# Tuning a minibinder against a Bacillaceae stress protein

The target is a stress protein from Bacillaceae, possibly just one domain of it. The site is a stretch of β-sheet with an accessible edge strand, flanked by loops bearing aromatic side chains.

Target sequence: MNFCSNKYKNYPWQHIVFFKFNEKSTNEYEQCLLDVLLSFKKTIPGIIELTAAFNDTDELDRIQGFRLGLQIIFENKQSLIEYAMNPNHLYFQKQLGPVFENAIVVDYPLKYEKKK

The starting design is an 83-residue minibinder: MSDEESRERLIELLRQALSENPGLLRPILEALAADSDDEGAPMDIRIVAYDPETGEINQVEVEAELGDSPEDIAAEIERELSQ

The predicted pose of the binder on its target:
Amino acid sequence: MNFCSNKYKNYPWQHIVFFKFNEKSTNEYEQCLLDVLLSFKKTIPGIIELTAAFNDTDELDRIQGFRLGLQIIFENKQSLIEYAMNPNHLYFQKQLGPVFENAIVVDYPLKYEKKK
Amino acid sequence: MSDEESRERLIELLRQALSENPGLLRPILEALAADSDDEGAPMDIRIVAYDPETGEINQVEVEAELGDSPEDIAAEIERELSQ
Repeated sequence: MNFCSNKYKNYPWQHIVFFKFNEKSTNEYEQCLLDVLLSFKKTIPGIIELTAAFNDTDELDRIQGFRLGLQIIFENKQSLIEYAMNPNHLYFQKQLGPVFENAIVVDYPLKYEKKK
Repeated sequence: MSDEESRERLIELLRQALSENPGLLRPILEALAADSDDEGAPMDIRIVAYDPETGEINQVEVEAELGDSPEDIAAEIERELSQ
């Protein structure tokens, strides 16, 4: 029985995504995608922190690697679940589609810290 | 997923991505593990890929725990993709 998954519902949740784009992409289009991601902090409820940036290290070729990273900390598991269905997130997914190749998504709870 | 050809294509794409960027996954997973005080906590990893031949998005989900080694997680991802 996997009852332990409910233990973490009130914890903040980290959501991390690495995006790899296909050959149809351009630097300008990817910048527009980044700008949409950055807007989520003000447009999607339940986000404590959001960082998105391109990976410019010498170890990764932007053509052959996962170039765009996204990190979001949500207030709780429900906020993460509602984010998946949020119209602004769905708009991002629609814009991403034509240039999308792969993504790696990691979700996990952070240490529970409650302020009264 | 019962479509063996689609699954085999997804596996090959992910193997290629991991092979081309072997250093990317380790430092990210290590940094993520250092961010949490609960090393037994669940960690859900999804590998998502667009299949240009079908026009569909395929994904594989792996359940791990914070603190697991990145090499073991990568091997588990490959193993799940091979099933």

Its first strand pairs with the target's edge strand, from Glu101 to Asp107. Its second helix lies against target Phe18 and Tyr108, while its loops reach target Tyr8 and Phe66.

All structures and binding effects here come from computer modelling, with nothing measured. Each step is built on the current lead and compared with it, and replacements always refer to the binder.

## Step 1: I28K+Y50F

I28K+Y50F ranks about level with the starting design. Binder Ile28 packs against target Phe18, whereas the lysine meets target Ile16 in a shifted pose. Binder Asp38 also loses its hydrogen bond to target Tyr8. Phe50 keeps the tyrosine's packing on target Phe100 and its backbone bond to Glu101, so the hydroxyl looks dispensable. The starting design remains the current lead.

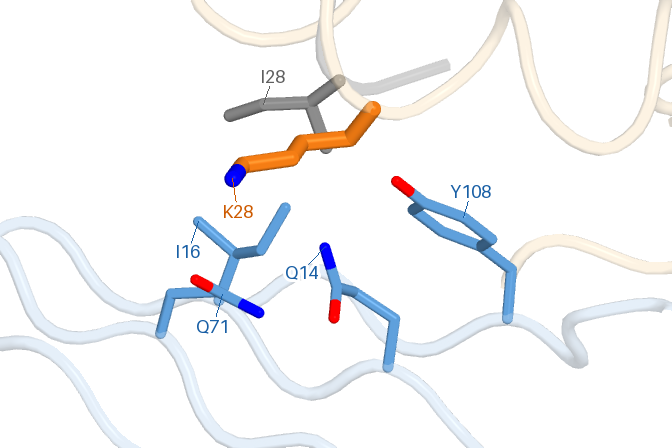
I28K near target Gln14, Ile16 and Tyr108, with the old side chain in gray (overlaid on the new pose), the new one in orange and target residues in blue. Only one of the repeated predictions is pictured each time, with dashes for its possible hydrogen bonds; the text follows the consensus of the predictions, so the two can differ.

## Step 2: D38M+P42F

Predicted binding is essentially unchanged by D38M+P42F. Met38 gives up the aspartate's hydrogen bond to target Tyr8 but settles among target Tyr8, Tyr11, Pro109, Leu110 and Lys111. Phe42 only grazes the target, where the proline packed on its Tyr8 and Pro109. Gain and loss may cancel, and neither replacement is kept.

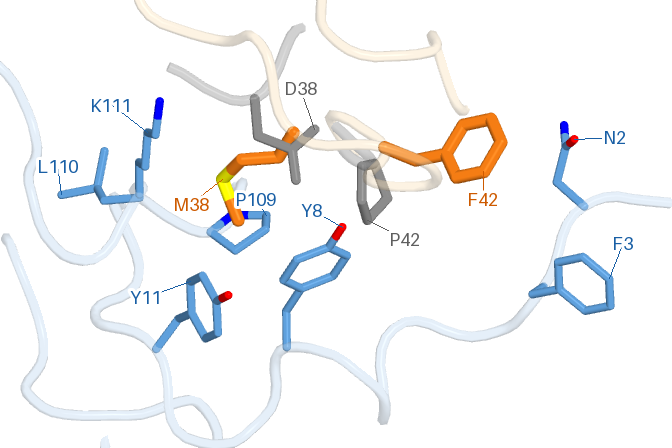
D38M+P42F beside target Tyr8, Tyr11 and Pro109 to Lys111.

## Step 3: D35E+D37P+D44N+L66A

D35E+D37P+D44N+L66A is predicted to boost binding. Both Asp35 and Asp37 of the binder only skim the target. The longer Glu35 hydrogen bonds to target Gln14 and Tyr108, packs on Leu110 and pairs its backbone with Lys111. Pro37 fills the largely nonpolar patch made by target Tyr8, Tyr11, Pro109, Leu110 and Lys111, which should suit a proline ring better than a carboxylate.

Asn44 retains the backbone bond to target Asp107 and removes a like charge beside it, while Ala66 gives up the leucine's contact with target Tyr108. The credit cannot be divided, and all four replacements enter the current lead.

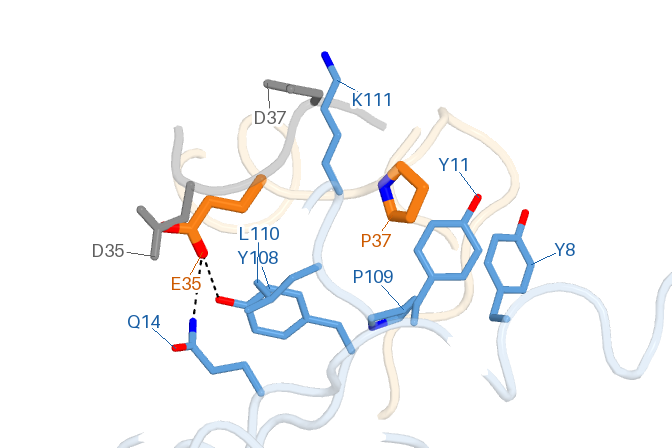
D35E and D37P with target Tyr8, Tyr11, Gln14 and Tyr108 to Lys111.

## Step 4: L24Y+P37M+V48D

L24Y+P37M+V48D ranks worse, so it is dropped. Tyr24 keeps the leucine's contact with target Phe18 and adds a hydrogen bond to the backbone of target Gly69, but the pose moves. Met37 largely vacates the patch that the proline fills. Asp48 keeps the backbone bond to target Ala103 while losing the valine's packing on Phe100. Lost nonpolar contact plausibly outweighs the new bond.

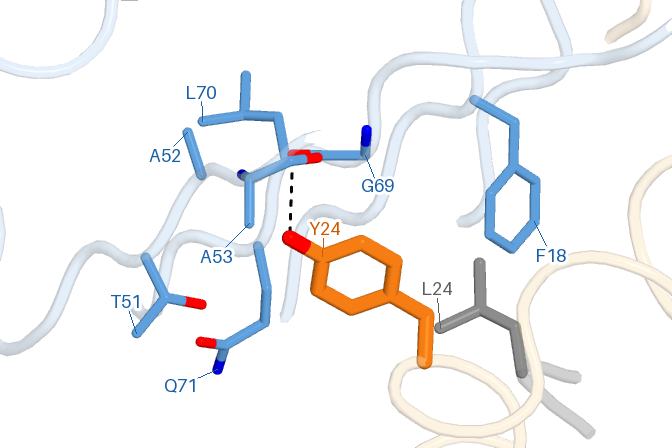
L24Y near target Phe18 and Gly69, with the old binder overlaid on the new pose.

## Step 5: A17G+E20D+S36G

A17G+E20D+S36G is predicted to diminish binding. Gly17 lacks the methyl group that rested on target Phe66, and the shorter Asp20 loses the glutamate's salt bridge to target Lys20 and its packing on Gln64. Position 36 has little contact either way, but neighbouring Glu35 loses its bonds to target Gln14 and Tyr108. The glycines may also loosen the binder. The current lead stays.

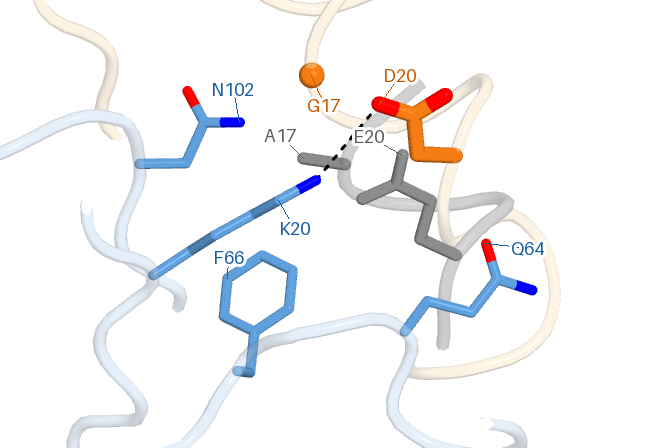
E20D and A17G near target Lys20, Gln64 and Phe66.

## Step 6: E20Q+E35Q

With E20Q+E35Q, the ranking hardly moves. Gln20 replaces the salt bridge to target Lys20 with a hydrogen bond, and Gln35 reproduces the glutamate's contacts with target Gln14, Tyr108, Leu110 and Lys111. Reach and hydrogen bonding seem to matter more than charge at these positions. The glutamates stay in the current lead.

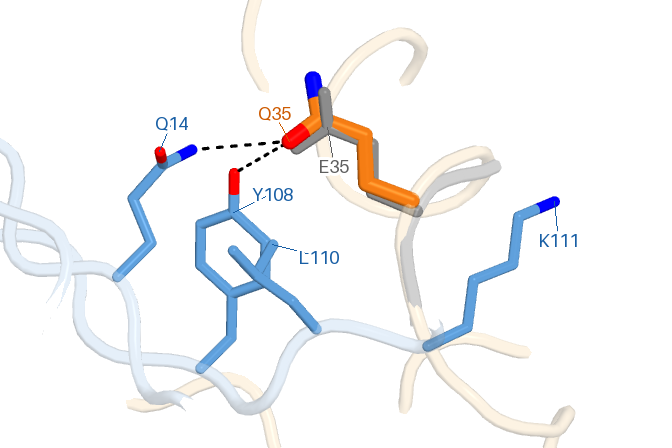
E35Q among target Gln14, Tyr108, Leu110 and Lys111.

## Step 7: G40M+R46N

G40M+R46N ranks far worse and is discarded. In the current lead, Gly40 only brushes target Tyr8, while Arg46 packs on target Val105 and bonds to its backbone. The variant yields no reliable pose, so there are no new contacts to compare. Asparagine is less suited to a strand than arginine, and methionine could strain the loop, but either explanation is a guess.

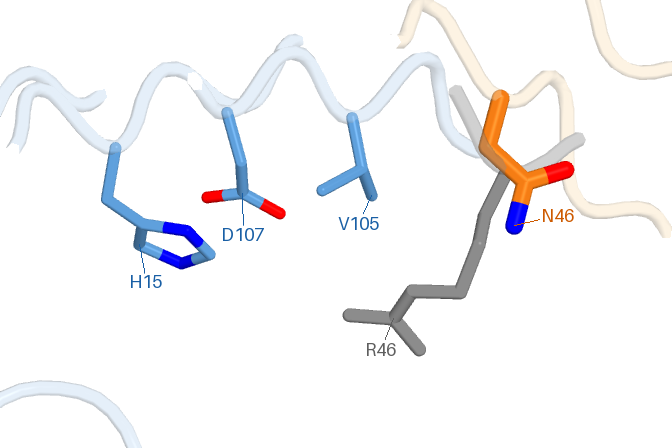
R46N with target His15, Val105 and Asp107.

## Step 8: D38Y+P42F

Predicted binding diminishes with D38Y+P42F. Tyr38 still packs on target Tyr8 but loses the aspartate's hydrogen bond to it and the salt bridge to target Lys7. Phe42 touches target Tyr8, Trp13 and Pro109, just as the proline does. Binder Glu35 also lets go of target Gln14, Tyr108 and Leu110. The lost polar contacts are a plausible cause, and the pair is rejected.

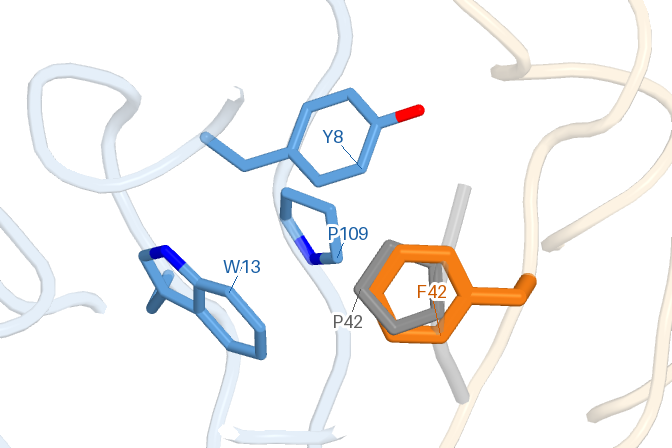
P42F against target Tyr8, Trp13 and Pro109.

## Step 9: A17T+D38P+N44D

A17T+D38P+N44D ranks worse than the current lead and is set aside. Thr17 keeps the contact with target Phe66. Pro38 packs into the patch around target Tyr11 and Pro109, but gives up the aspartate's polar bonds to Lys7 and Tyr8. Asp44 preserves the backbone pairing while restoring a negative charge beside target Asp107. Binder Glu20 also loses its salt bridge to target Lys20, so poorer electrostatics may contribute.

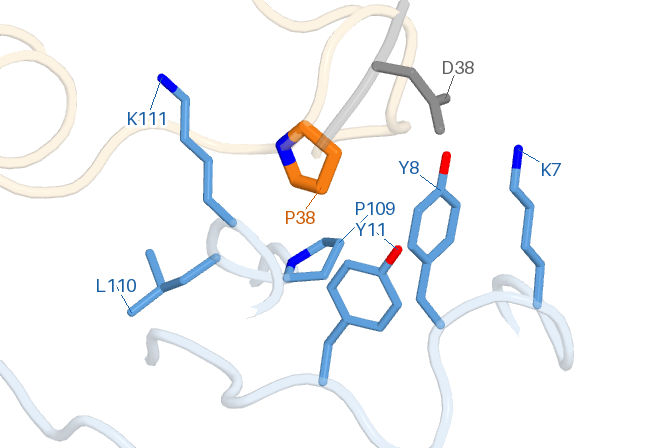
D38P near target Lys7, Tyr8, Tyr11 and Pro109 to Lys111.

## Step 10: N21G+M43V+Y50F

N21G+M43V+Y50F ranks better and becomes the current lead. Gly21 surrenders the asparagine's contact with target Phe66, which binder Leu24 picks up. Binder Leu25 and Ile28 gain packing on target Ile104 and Ile16, respectively, although Leu32 leaves target Val106 and Glu35 leaves target Gln14.

Val43 packs on target Tyr108 as the methionine did, and Phe50 keeps the tyrosine's contacts. Glycine may let the helix seat more closely, and β-branched valine may steady the strand, but neither is tested alone.

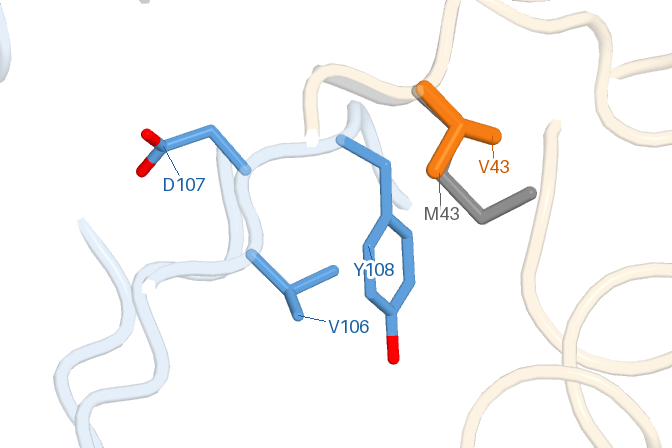
M43V alongside target Val106, Asp107 and Tyr108.

## Step 11: L13S+P37Y+P42M+N44Y

L13S+P37Y+P42M+N44Y is predicted to diminish binding sharply. Ser13 swaps packing on target Asn102 for a hydrogen bond, and Tyr44 adds packing on target Trp13 and Asp107. However, Tyr37 and Met42 both lose the prolines' packing on target Tyr8 and Pro109, and binder Glu35 loses its bonds to target Tyr108 and Lys111. Removing both prolines probably unseats this loop. Nothing carries forward.

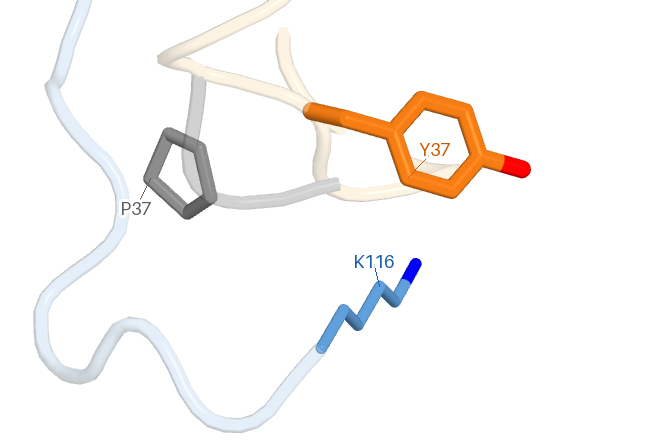
P37Y with target Lys116, with the old binder overlaid on the new pose.

## Step 12: G40N+I47L+A49V

G40N+I47L+A49V leaves predicted binding about where it was. Asn40, like the glycine, scarcely meets target Tyr8, and Leu47 takes over the isoleucine's packing on target Ile104. Val49 makes firmer contact with target Asn102 than alanine does, without evident benefit. The current lead is unchanged.

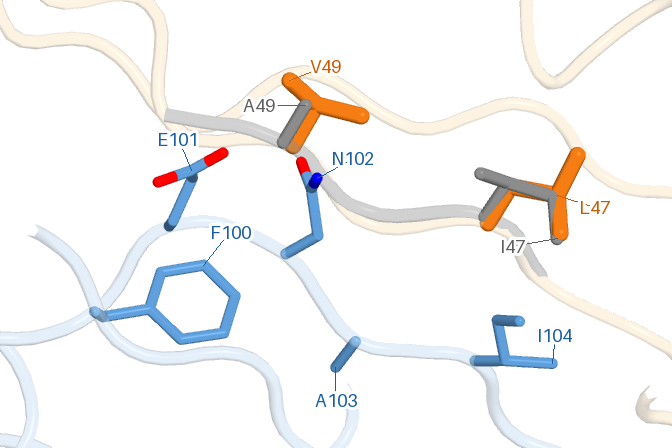
A49V and I47L along target Phe100 to Ile104.

## Step 13: G23P+S36A

G23P+S36A ranks much the same as the current lead and is not adopted. Binder position 23 has no persistent target contact as glycine or proline. Ala36, like the serine, only brushes target Pro109 and Lys111. With so little contact at stake, a flat result makes sense.

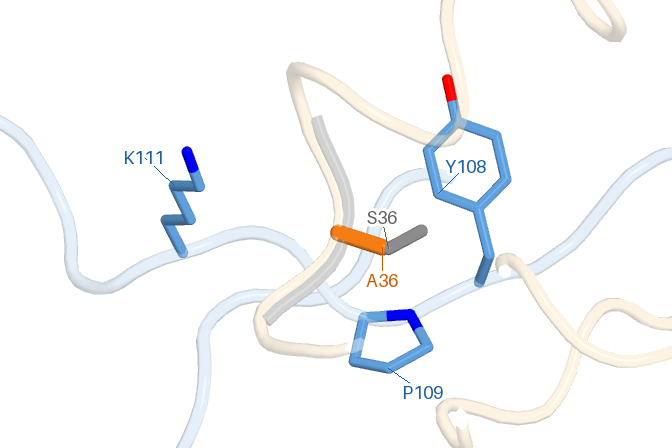
S36A near target Tyr108, Pro109 and Lys111.

## Step 14: I28W+I45Y+I47M+V48T

The combination I28W+I45Y+I47M+V48T ranks worse and is dropped. Binder Ile28 nestles among target Ile16, Phe18, Val106 and Tyr108, whereas the tryptophan keeps only Phe18. Tyr45, Met47 and Thr48 preserve their predecessors' contacts with target Val106, Ile104 and Phe100, respectively, but binder Leu25 leaves Ile104. The larger side chains may fit poorly between helix and sheet.

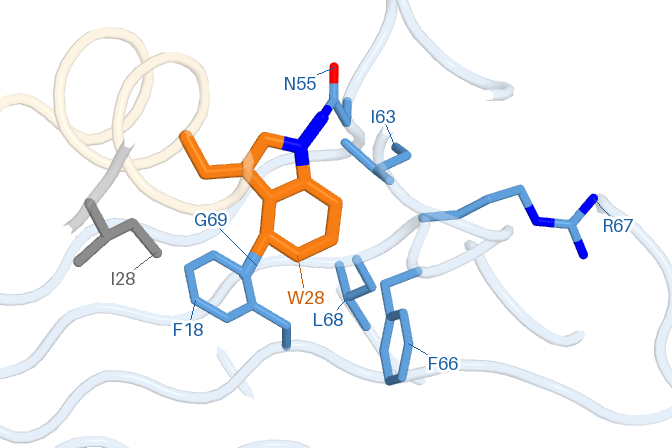
I28W near target Phe18, Ile63 and Phe66, with the old binder overlaid on the new pose.

## Step 15: L32A+S36I

L32A+S36I makes no clear difference to predicted binding. Ala32 still touches target Tyr108, and both Ile36 and binder Glu35 now pack on that ring, while binder Leu25 loses target Ile104. The extra packing could be compensating for the smaller residue at 32. The current lead stands.

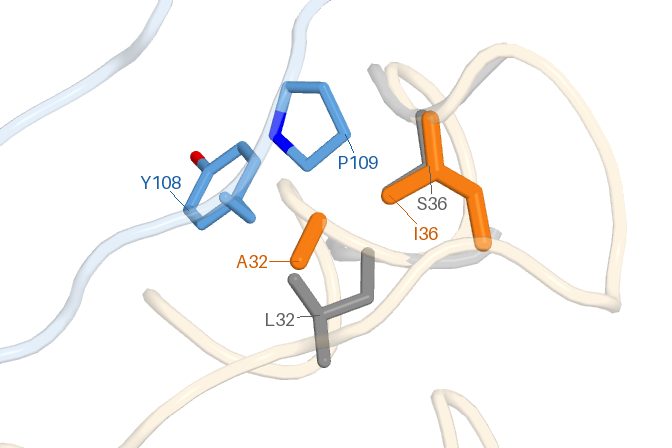
S36I and L32A beside target Tyr108 and Pro109.

## Step 16: E53V+I73V

E53V+I73V is predicted to boost binding, and both replacements join the current lead. Position 53 lies in a binder loop and position 73 in its third helix. Neither holds a steady target contact before or after, so the contacts do not explain the gain. An indirect effect on the binder's fold or charge is possible.

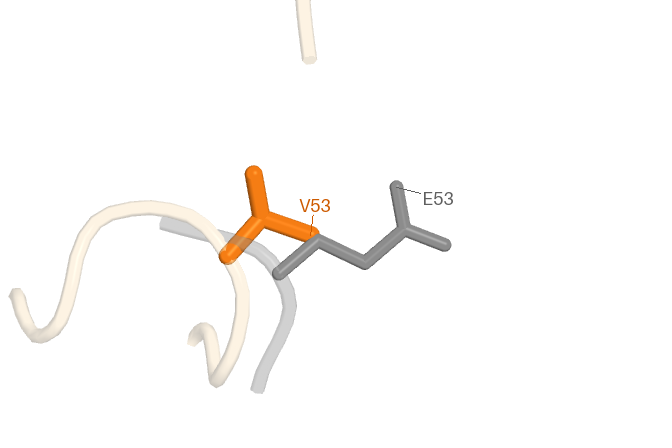
E53V, with no target residue close enough to be drawn.

## Step 17: L32V+I45V+A49V

L32V+I45V+A49V ranks on a par with the current lead. Val32 keeps the contact with target Tyr108, while Val45 and Val49 turn glancing contacts into packing on target Val106 and Asn102. Binder Glu20 and Glu35 regain polar partners, but binder Pro22, Leu25 and Ile28 lose target Arg62, Ile104 and Tyr108, respectively. It looks like an even trade and is not kept.

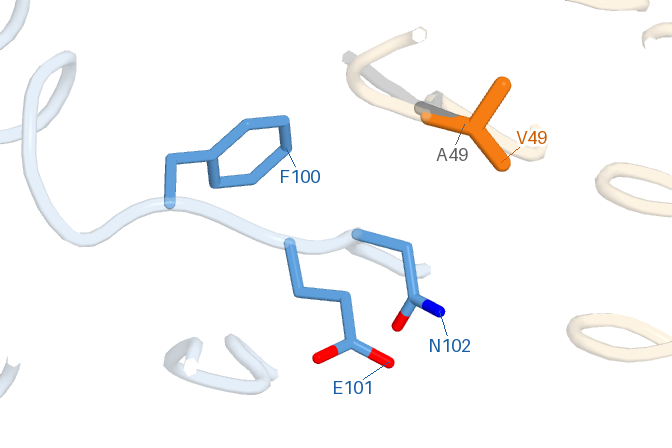
A49V next to target Phe100, Glu101 and Asn102.

## Step 18: L24N+L32M+E63P

L24N+L32M+E63P is predicted to diminish binding. Binder Leu24 sits among target Phe18, Ile63 and Phe66, and the polar asparagine holds none of them. Met32 keeps target Tyr108 and adds Val106, though binder Ile28 and Val43 lose Tyr108. Binder position 63 is off the interface either way, but proline could disrupt the second strand. Lost packing or a disturbed fold may be responsible, and the current lead stays.

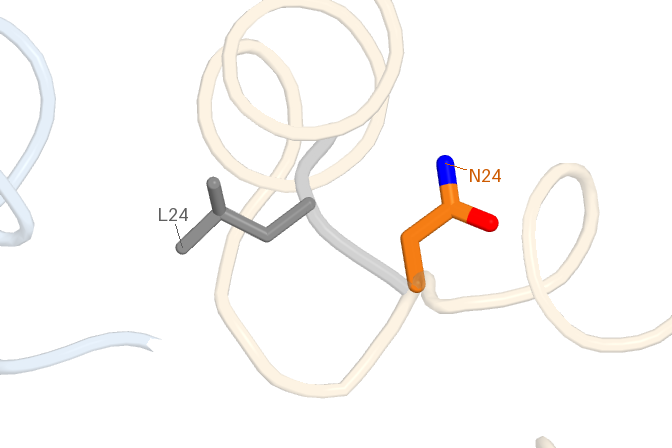
L24N, with the old binder overlaid on the new pose and no target residue close enough to be drawn.

## Step 19: Q16R+S19A+L32E+E35Q

Q16R+S19A+L32E+E35Q ranks far worse and is rejected. Arg16 loses the backbone hydrogen bond that binder Gln16 makes to target Gln64, and position 19 has no lasting contact either way. Glu32 still touches target Tyr108 but brings a charge into a nonpolar contact. Gln35 trades the bond to target Tyr108 for one to the Pro109 backbone and packs on Leu110.

Binder Pro22, Leu25 and Pro37 also lose contacts. Since E35Q is tolerated in step 6, suspicion falls more on L32E or Q16R, though neither is isolated.

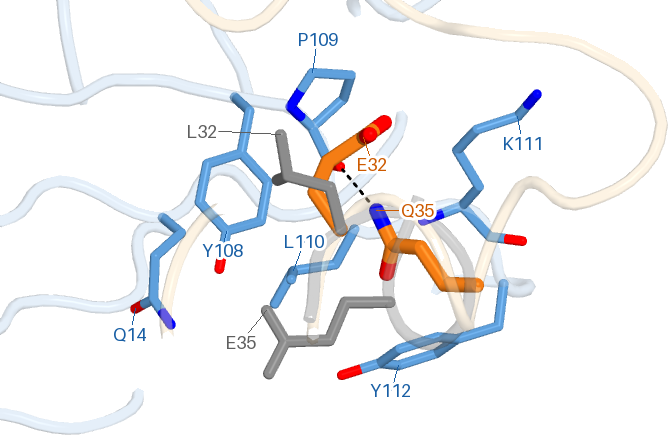
E35Q and L32E near target Gln14 and Tyr108 to Tyr112.

## The final design and what the target wants

The best design overall is the one from step 16, carrying N21G+D35E+D37P+M43V+D44N+Y50F+E53V+L66A+I73V. It ranks far better than the start, and its interface is predicted with confidence.

Final sequence: MSDEESRERLIELLRQALSEGPGLLRPILEALAAESPDEGAPVNIRIVAFDPVTGEINQVEVEAEAGDSPEDVAAEIERELSQ

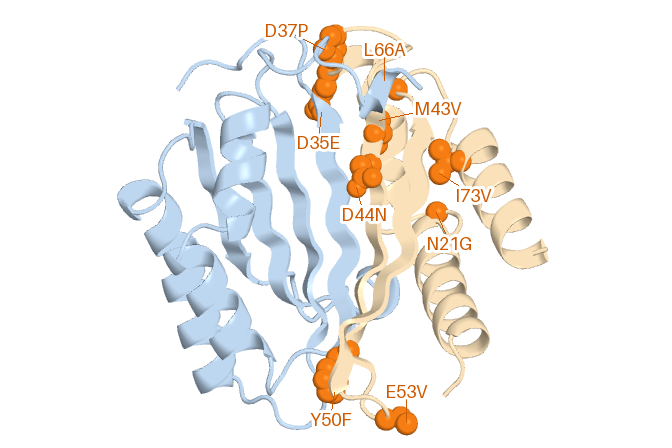
The final complex, with the target in pale blue, the binder in pale orange and side chains that differ from the start as orange spheres.

The predictions favor a binder strand paired along the target's edge, with binder Asn44, Arg46, Val48 and Phe50 bonding to the backbones of target Asp107, Val105, Ala103 and Glu101. Nonpolar side chains at binder positions 48 and 50 cover target Phe100, and those at 43 and 47 meet target Tyr108 and Ile104. A neutral residue at 44 appears to suit the neighbouring target Asp107.

On the sheet face, they favor medium aliphatic side chains: binder Leu24 against target Phe18, Ile63 and Phe66, Leu25 on target Ile104, and Ile28 among target Ile16, Phe18, Val106 and Tyr108. Binder position 32 seems to accept smaller nonpolar residues as well as leucine.

Around target Tyr8 and Pro109, they favor prolines at binder positions 37 and 42, with Asp38 bonding to target Lys7 and Tyr8. Position 35 suits glutamate or glutamine, long enough to reach target Tyr108.

The replacements to avoid, judging from combinations that rank worse, are those that remove Pro37 or Asp38, shorten Glu20, or put tryptophan at 28, asparagine or tyrosine at 24, or an acid at 32 or 48. G40M+R46N is also strongly disfavored. Because every step changes several residues, each single-position preference remains an inference from predictions.